# Editing a minibinder against a Campylobacterales chemotaxis protein

The target is a chemotaxis protein from Campylobacterales, possibly a single domain of it.

Target sequence: MVILKSVRMLLEHIKAVEEDTINLSKESLLKLSAYLEKNNMEIDDDVAEALQYQDIISQQLSATIEAIDAVHKSLEIFDHAFNNDEKLAVESMDKLQDKLGKALTQAKEKRDAFSGHIHQNSDDDDAIEFF

Starting binder sequence: SLEDRIKKILAALIQLAIEEIEELAYLHGDNMKSWRKLFGGDDDDDDDEEEEEEIEEAFEDMWDTAIDLMNELMNAD

Predicted starting complex, target first:
Amino acid sequence: MVILKSVRMLLEHIKAVEEDTINLSKESLLKLSAYLEKNNMEIDDDVAEALQYQDIISQQLSATIEAIDAVHKSLEIFDHAFNNDEKLAVESMDKLQDKLGKALTQAKEKRDAFSGHIHQNSDDDDAIEFF
Amino acid sequence: SLEDRIKKILAALIQLAIEEIEELAYLHGDNMKSWRKLFGGDDDDDDDEEEEEEIEEAFEDMWDTAIDLMNELMNAD
């Protein structure tokens, strides 16, 4: 099935971009650390806030990569079963649908929690700075 | 039917791709705003602009691909 292969390739590409984004964040943190050391600067509240935000982003991207990996593994089993064994294909569809349902729910909850939770927690002090 | 289940799985996969692309775009945009706030928001700094453009271009390509696949799926029957 051509469209299934295209969707698999899209998910692999998304994962690669997620990994590249994490690596870019790590490189930026290393540059920041070198800059602070070179200029004898301390970590003030603004730098600490940025570091905390980078850590949150990295954790969310890592969780997303894990979810895509789980779906991708189930999809490989389904793709193989679909071409070779109808009973196995049905069983793997059940597993794939379960993994997809969990991944979709998790992605929506993370997006809702990220936007609402961070803004709500910051309303007293810093909410304006993160818009 | 089997075809109906496969179509639902493909639609869910494309929807997952859309959700992850949107989450990536949010996280990347917030990341860049955080760095600009920390380092003063200088618009004349071109050193990292090329890498940022490549990632943003990848977001748009992934988004366009996901939309095309969803349209293809909805029109395939």

Every structure and every change in binding described here is a computational prediction, not a measurement.

## The second helix near target K31

Round 1 edits the starting binder from D to L at position 48, and computed binding goes up. In the binder's second helix, D48 forms a salt bridge with target K31. The leucine rests against that lysine instead, while binder D45 takes over the bridge and binder I55 gains contact with target D20. The likely benefit is that leucine covers the lysine's hydrocarbon stem while its charge still finds a partner. This design becomes the reference, the running best on which edits are made and judged.

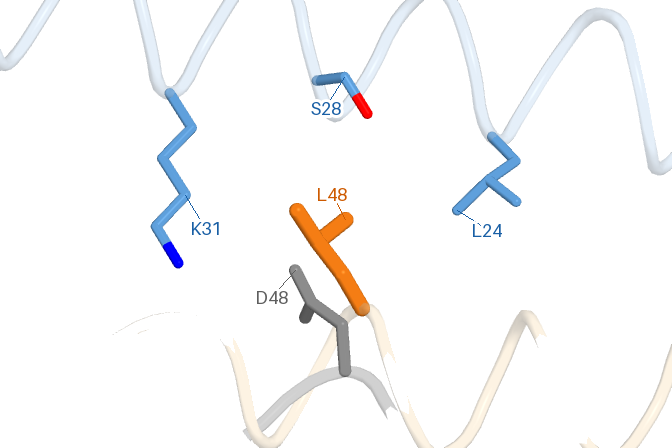
D to L at binder position 48, with the old side chain in gray, the new one in orange, and target L24, S28 and K31 in blue. Each close-up shows one of several predicted models, with close polar atoms joined by dashes; the text counts only contacts that most of the models share.

## Along the helical binding face

Round 2 combines R to L at position 5 with F to Q at position 39. Predicted affinity falls sharply. In the reference, binder R5 lies against target M93, pairs with D94 and hydrogen-bonds to Q97, while binder F39, at the other end of the first helix, touches target L32. The variant cannot be placed reliably, so its contacts are unknown. Polar glutamine may be a poor partner for that leucine, but the two edits are not separated. Neither is kept.

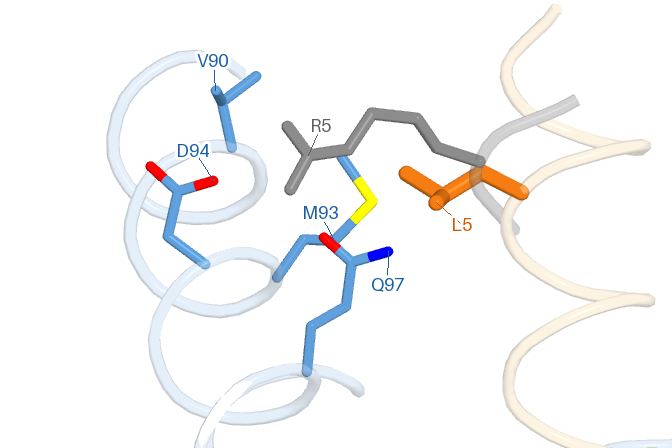
R to L at binder position 5, overlaid on the earlier design's pose beside target V90, M93, D94 and Q97.

Round 3 makes A to S at position 17, E to R at position 20 and L to I at position 38, a set predicted to weaken binding. Beforehand, binder A17 touches target L10, binder E20 meets target T64 close to E18, and binder L38 sits against target L32, D46 and A50. No dependable arrangement emerges afterward. Serine may be too polar for its nonpolar neighbor, and arginine may be too long despite a charge that complements target E18. The reference stays.

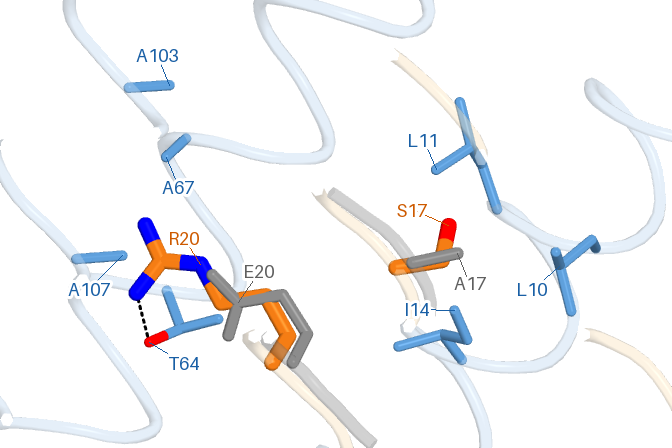
E to R at binder position 20 and A to S at position 17, with target residues including L10, I14 and T64.

Round 4 tries L to D at position 16, D to E at position 30 and W to L at position 35. Computed binding goes down a long way. Binder L16 normally nestles among target V71, A103 and L104, with binder D30 against target Y53 and binder W35 across target S28, L29 and L32. The variant's placement is uncertain. Burying an acid in a hydrophobic patch is a plausible cost, as is losing tryptophan's broad surface, though neither is tested alone. All three edits are dropped.

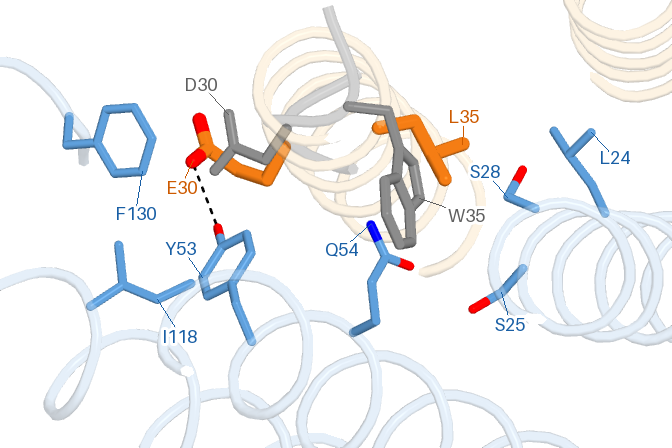
W to L at binder position 35 and D to E at position 30, with target residues including S28, Y53 and Q54.

Round 5 pairs L to G at position 2 with M to K at position 62, and is predicted to weaken binding greatly. Binder L2 covers target M93, and binder M62 reaches from the second helix to target L10, H13, I14 and V17. The prediction gives no trustworthy complex for the variant. Glycine removes a side chain and tends to loosen helices, while lysine brings charge to a mostly nonpolar site. Either could account for the loss, and the reference is unchanged.

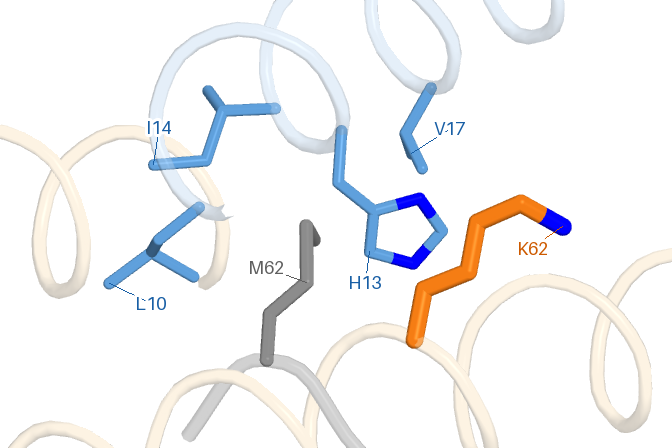
M to K at binder position 62, superimposed on the earlier design's pose with target L10, H13, I14 and V17.

In round 6, the edits are I to A at position 9 and L to F at position 16. Predicted affinity falls steeply. Binder I9 fits against target M93, L96 and Q97, and binder L16 against target V71, A103 and L104, but the replacements cannot be located with confidence. Alanine could leave a hollow, and the ring could require its neighbors to adjust. This round alone cannot divide the blame, and the pair is discarded.

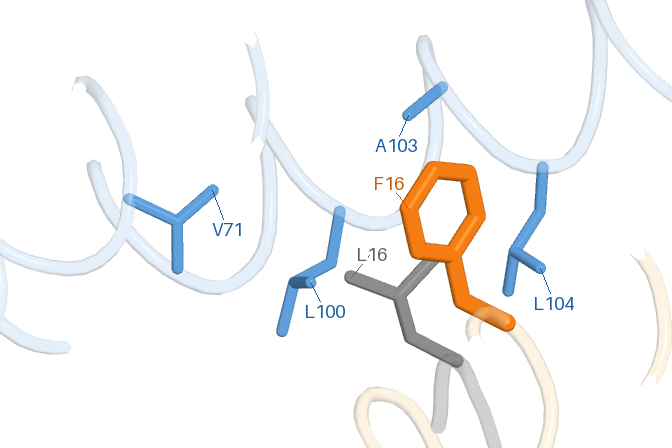
L to F at binder position 16, among target V71, L100, A103 and L104.

## The central stretches of both helices

Round 7 makes a single edit, E to D at position 20, which is predicted to strengthen binding. Either acid touches target T64 and lies near the like-charged target E18. Elsewhere, binder Q15 gains contact with target L104, and binder E23 gains a hydrogen bond to target T64 and a salt bridge to K110. Since the unfavorable charge pairing persists, the benefit may come from a shorter side chain letting its neighbors settle. The edit enters the reference.

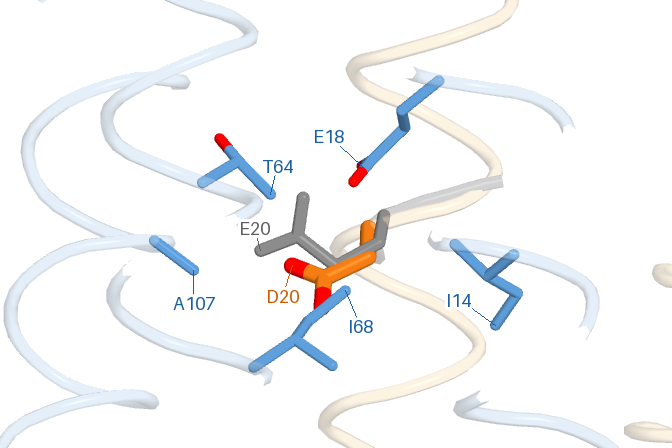
E to D at binder position 20, near target I14, E18, T64, I68 and A107.

Round 8 changes L to M at position 27, and computed binding holds about level. Methionine keeps the leucine's contacts with target I57, L61 and F114 and extends to I56 and Q60. The wider reach may be offset by the cost of ordering a more flexible side chain. The reference keeps leucine.

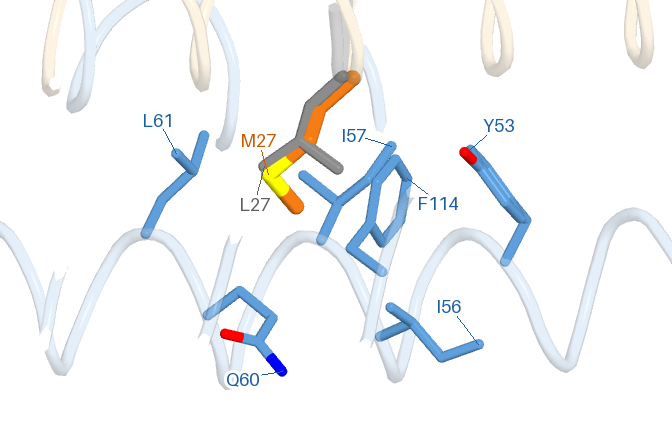
L to M at binder position 27, with target I56, I57, Q60, L61 and F114.

Round 9 joins D to R at position 30 with I to L at position 55. Predicted affinity rises. Binder D30 has no consistent partner in the current reference, whereas arginine lies against target Y53. On the second helix, binder L55 retains contact with target D20 and L24 and adds T21. Arginine's long chain and flat tip suit an aromatic ring, and leucine's different branching may fit its site better. Either or both could be responsible, and both are carried forward.

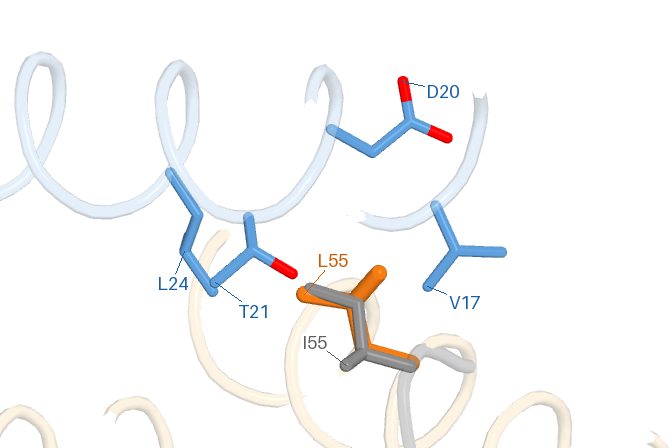
I to L at binder position 55, facing target V17, D20, T21 and L24.

## Hydrophobic patches and their polar borders

Round 10 edits I to L at position 6, and computed binding goes down drastically. Binder I6, near the start of the first helix, contacts target M1 and F82. With leucine there, no reliable binding mode is found. The two residues match in size and are similarly hydrophobic, which suggests that shape matters here, although the contacts do not explain so large an effect. Isoleucine stays.

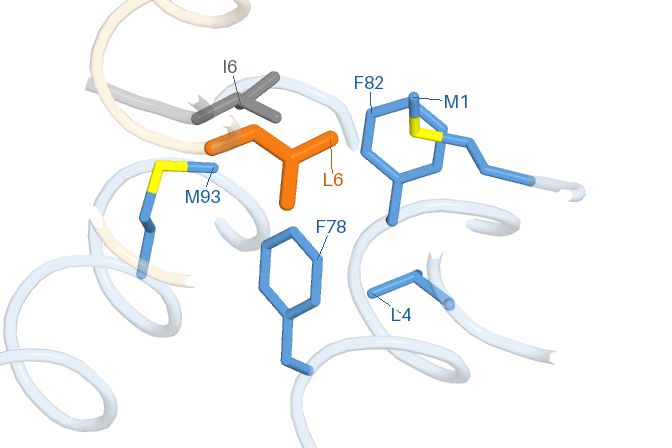
I to L at binder position 6, surrounded by target M1, L4, F78, F82 and M93.

Round 11 introduces E to P at position 22 and N to Y at position 31. Together they are predicted to weaken binding severely. In the reference, binder E22 touches target F131 and binder N31 touches target I57. The variant's contacts are unresolved. Proline lacks the backbone hydrogen needed in the middle of a helix, and tyrosine may crowd the space that asparagine occupies, so both are suspects. Neither is retained.

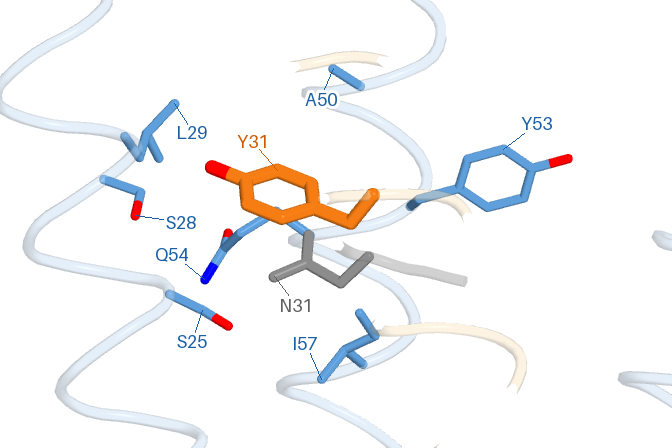
N to Y at binder position 31, with target residues including S25, S28, Q54 and I57.

Round 12 brings E to A at position 23, L to K at position 48 and L to E at position 55. Predicted affinity falls far below that of the reference, which stays. Alanine cannot make binder E23's hydrogen bond to target T64. Binder L48 lies against target L24, E27 and K31, and binder L55 against target D20, T21 and L24. With no credible pose for the variant, one inference is that charged residues cover target L24 poorly, and that glutamate also repels target D20.

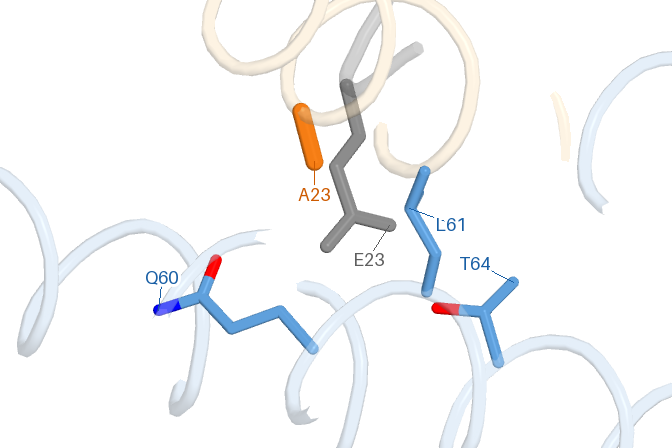
E to A at binder position 23, mapped onto the earlier design's pose next to target Q60, L61 and T64.

Round 13 combines L to F at position 16, F to M at position 39 and E to K at position 51. Computed binding goes up. Binder F16 keeps target L104 but loses V71, L100 and A103, while binder M39 preserves contact with target L32 and Y35. Binder K51 still touches target L24 and replaces a like-charge encounter with target E27 by a salt bridge. Binder L2 and I6 gain contacts, whereas binder A17 loses target L10, and binder D20 and E23 lose target T64.

The charge reversal is an appealing explanation, but it is not isolated. Phenylalanine at binder position 16 is evidently acceptable here, so the loss in round 6 may reflect alanine at position 9 or the different background. All three edits join the reference.

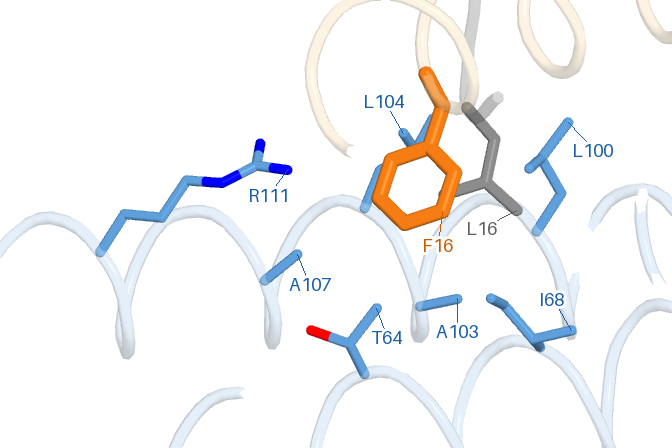
L to F at binder position 16, with target residues including L100, A103, L104 and A107.

## The target-facing side of the first helix

Round 14 tests E to D at position 23, with little change in predicted affinity. The glutamate now hydrogen-bonds to target Q60, and aspartate instead forms salt bridges with target K110 and R111. Meanwhile binder W35 loses a hydrogen bond to the backbone of target S28, and binder D42 loses contact with target Y35. Gains and losses may cancel, and the edit is not adopted.

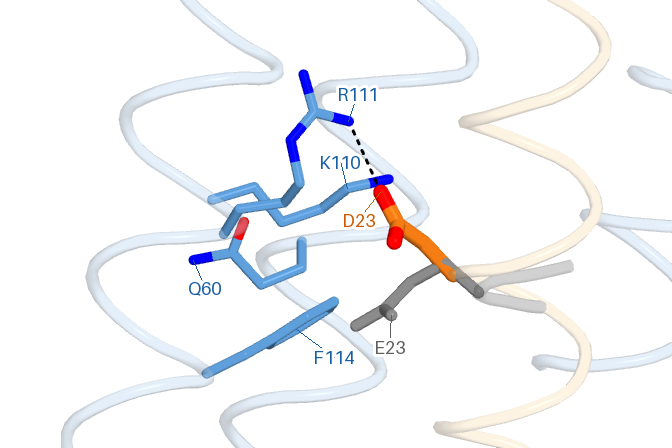
E to D at binder position 23, beside target Q60, K110, R111 and F114.

Round 15 makes R to D at position 5. Computed binding is essentially unchanged. Arginine's contact with target M93, salt bridge to D94 and hydrogen bond to Q97 give way to a glancing touch on Q97. Binder I9 and N31 gain contacts as binder L2 and L27 lose some. The arginine's interactions therefore seem dispensable here, which shifts suspicion in round 2 toward glutamine at position 39. The reference retains arginine.

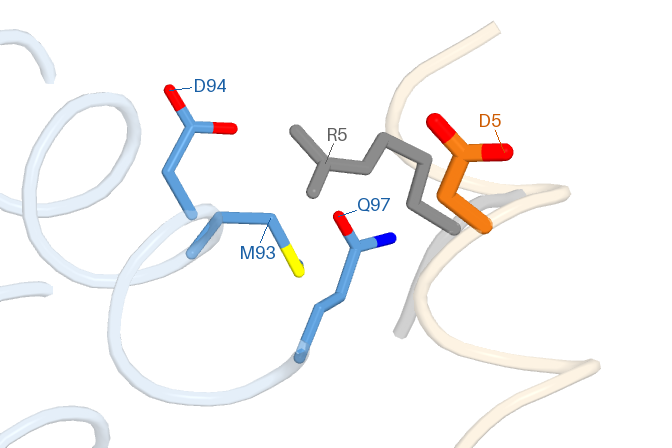
R to D at binder position 5, opposite target M93, D94 and Q97.

Round 16 changes A to L at position 17 and is predicted to strengthen binding. Alanine only grazes target L10 and I14, whereas leucine settles against both and reaches L11. Binder L2, L10 and F16 also pick up target A89, L75 and L100, respectively, though binder L13 loses target V7. The larger side chain probably fills spare room in a hydrophobic patch. This variant becomes the reference.

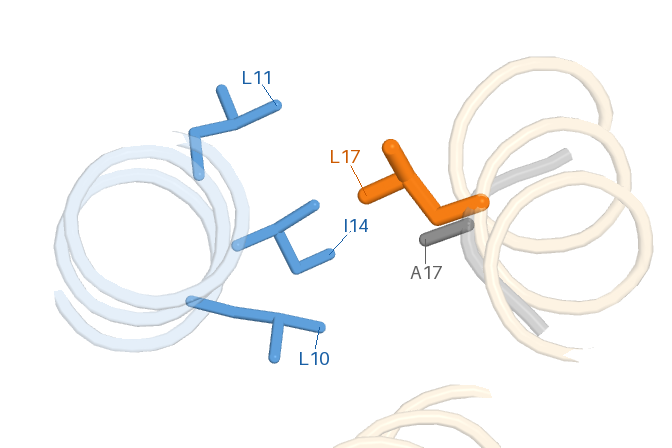
A to L at binder position 17, alongside target L10, L11 and I14.

Round 17 edits A to V at position 12, and predicted affinity stays about where it is. Valine turns a marginal contact with target L100 into a fuller one, and binder E3 and K7 reach target M1. However, binder E23 loses target R111, and binder K37 loses its salt bridge to target D46. The extra bulk appears to bring no net benefit, so alanine remains.

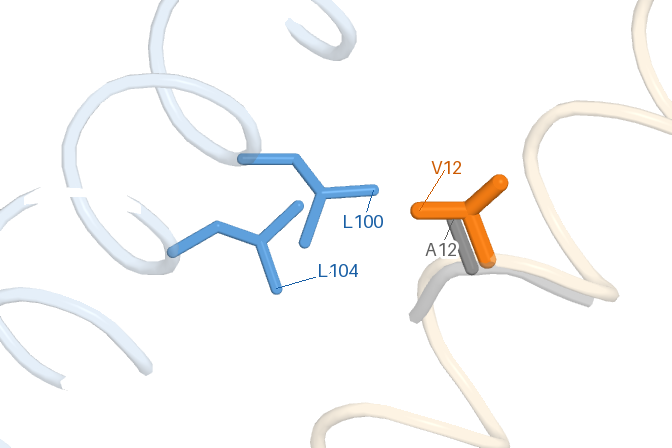
A to V at binder position 12, near target L100 and L104.

Round 18 makes L to I at position 38 on its own, leaving computed binding much the same. Isoleucine keeps target L32, D46 and V47 and adds Y35, and binder L27, N31 and S34 also gain contacts, without evident benefit. This site seems to accept either shape, suggesting that the loss in round 3 comes from the edits at positions 17 or 20, although the background differs. Leucine is kept.

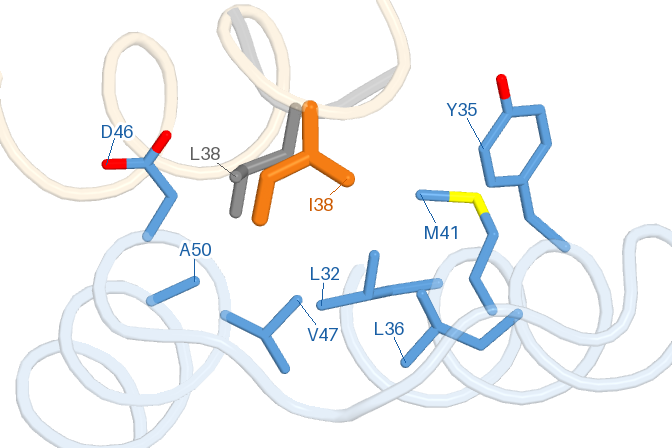
L to I at binder position 38, with target residues including L32, Y35, D46 and V47.

## The whole interface

The best design is the reference from round 16, with predicted binding far stronger than at the start. Its edited residues are F16, L17, D20, R30, M39, L48, K51 and L55.

Final binder sequence: SLEDRIKKILAALIQFLIEDIEELAYLHGRNMKSWRKLMGGDDDDDDLEEKEEELEEAFEDMWDTAIDLMNELMNAD

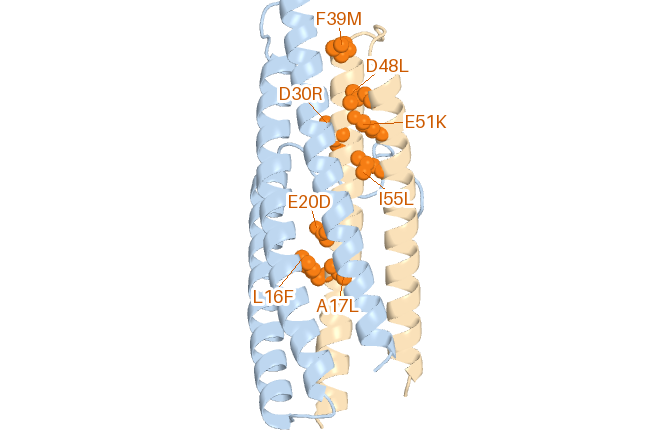
The final complex, with the target in pale blue, the binder in pale orange and side chains that differ from the start as orange spheres.

The predictions favor a long hydrophobic face spread over both binder helices. On the first, binder I6, I9, L10, L13, F16 and L17 meet a largely nonpolar target surface. Single edits support isoleucine over leucine at position 6, leucine over alanine at 17, and aspartate over glutamate at 20. Farther along, binder position 27 accepts leucine or methionine, and 38 accepts leucine or isoleucine. Combined edits are consistent with large nonpolar residues at 16 and 39, and with arginine at 30 against target Y53.

On the second helix, the favored designs place leucines at 48 and 55 around target L24, lysine at 51 opposite target E27, and methionine at 62 against target H13, I14 and V17. Of these, only position 48 is tested alone.

The predictions disfavor combinations that put charge on hydrophobic binder positions 16, 55 or 62, shrink the side chains at 2 or 9, or put proline inside the first helix, though the individual costs are inferred. Salt bridges from binder positions 5 and 23 come and go with little computed effect. Overall, the predictions favor well-fitting nonpolar side chains on the target's hydrophobic patches, bordered by compatible charges.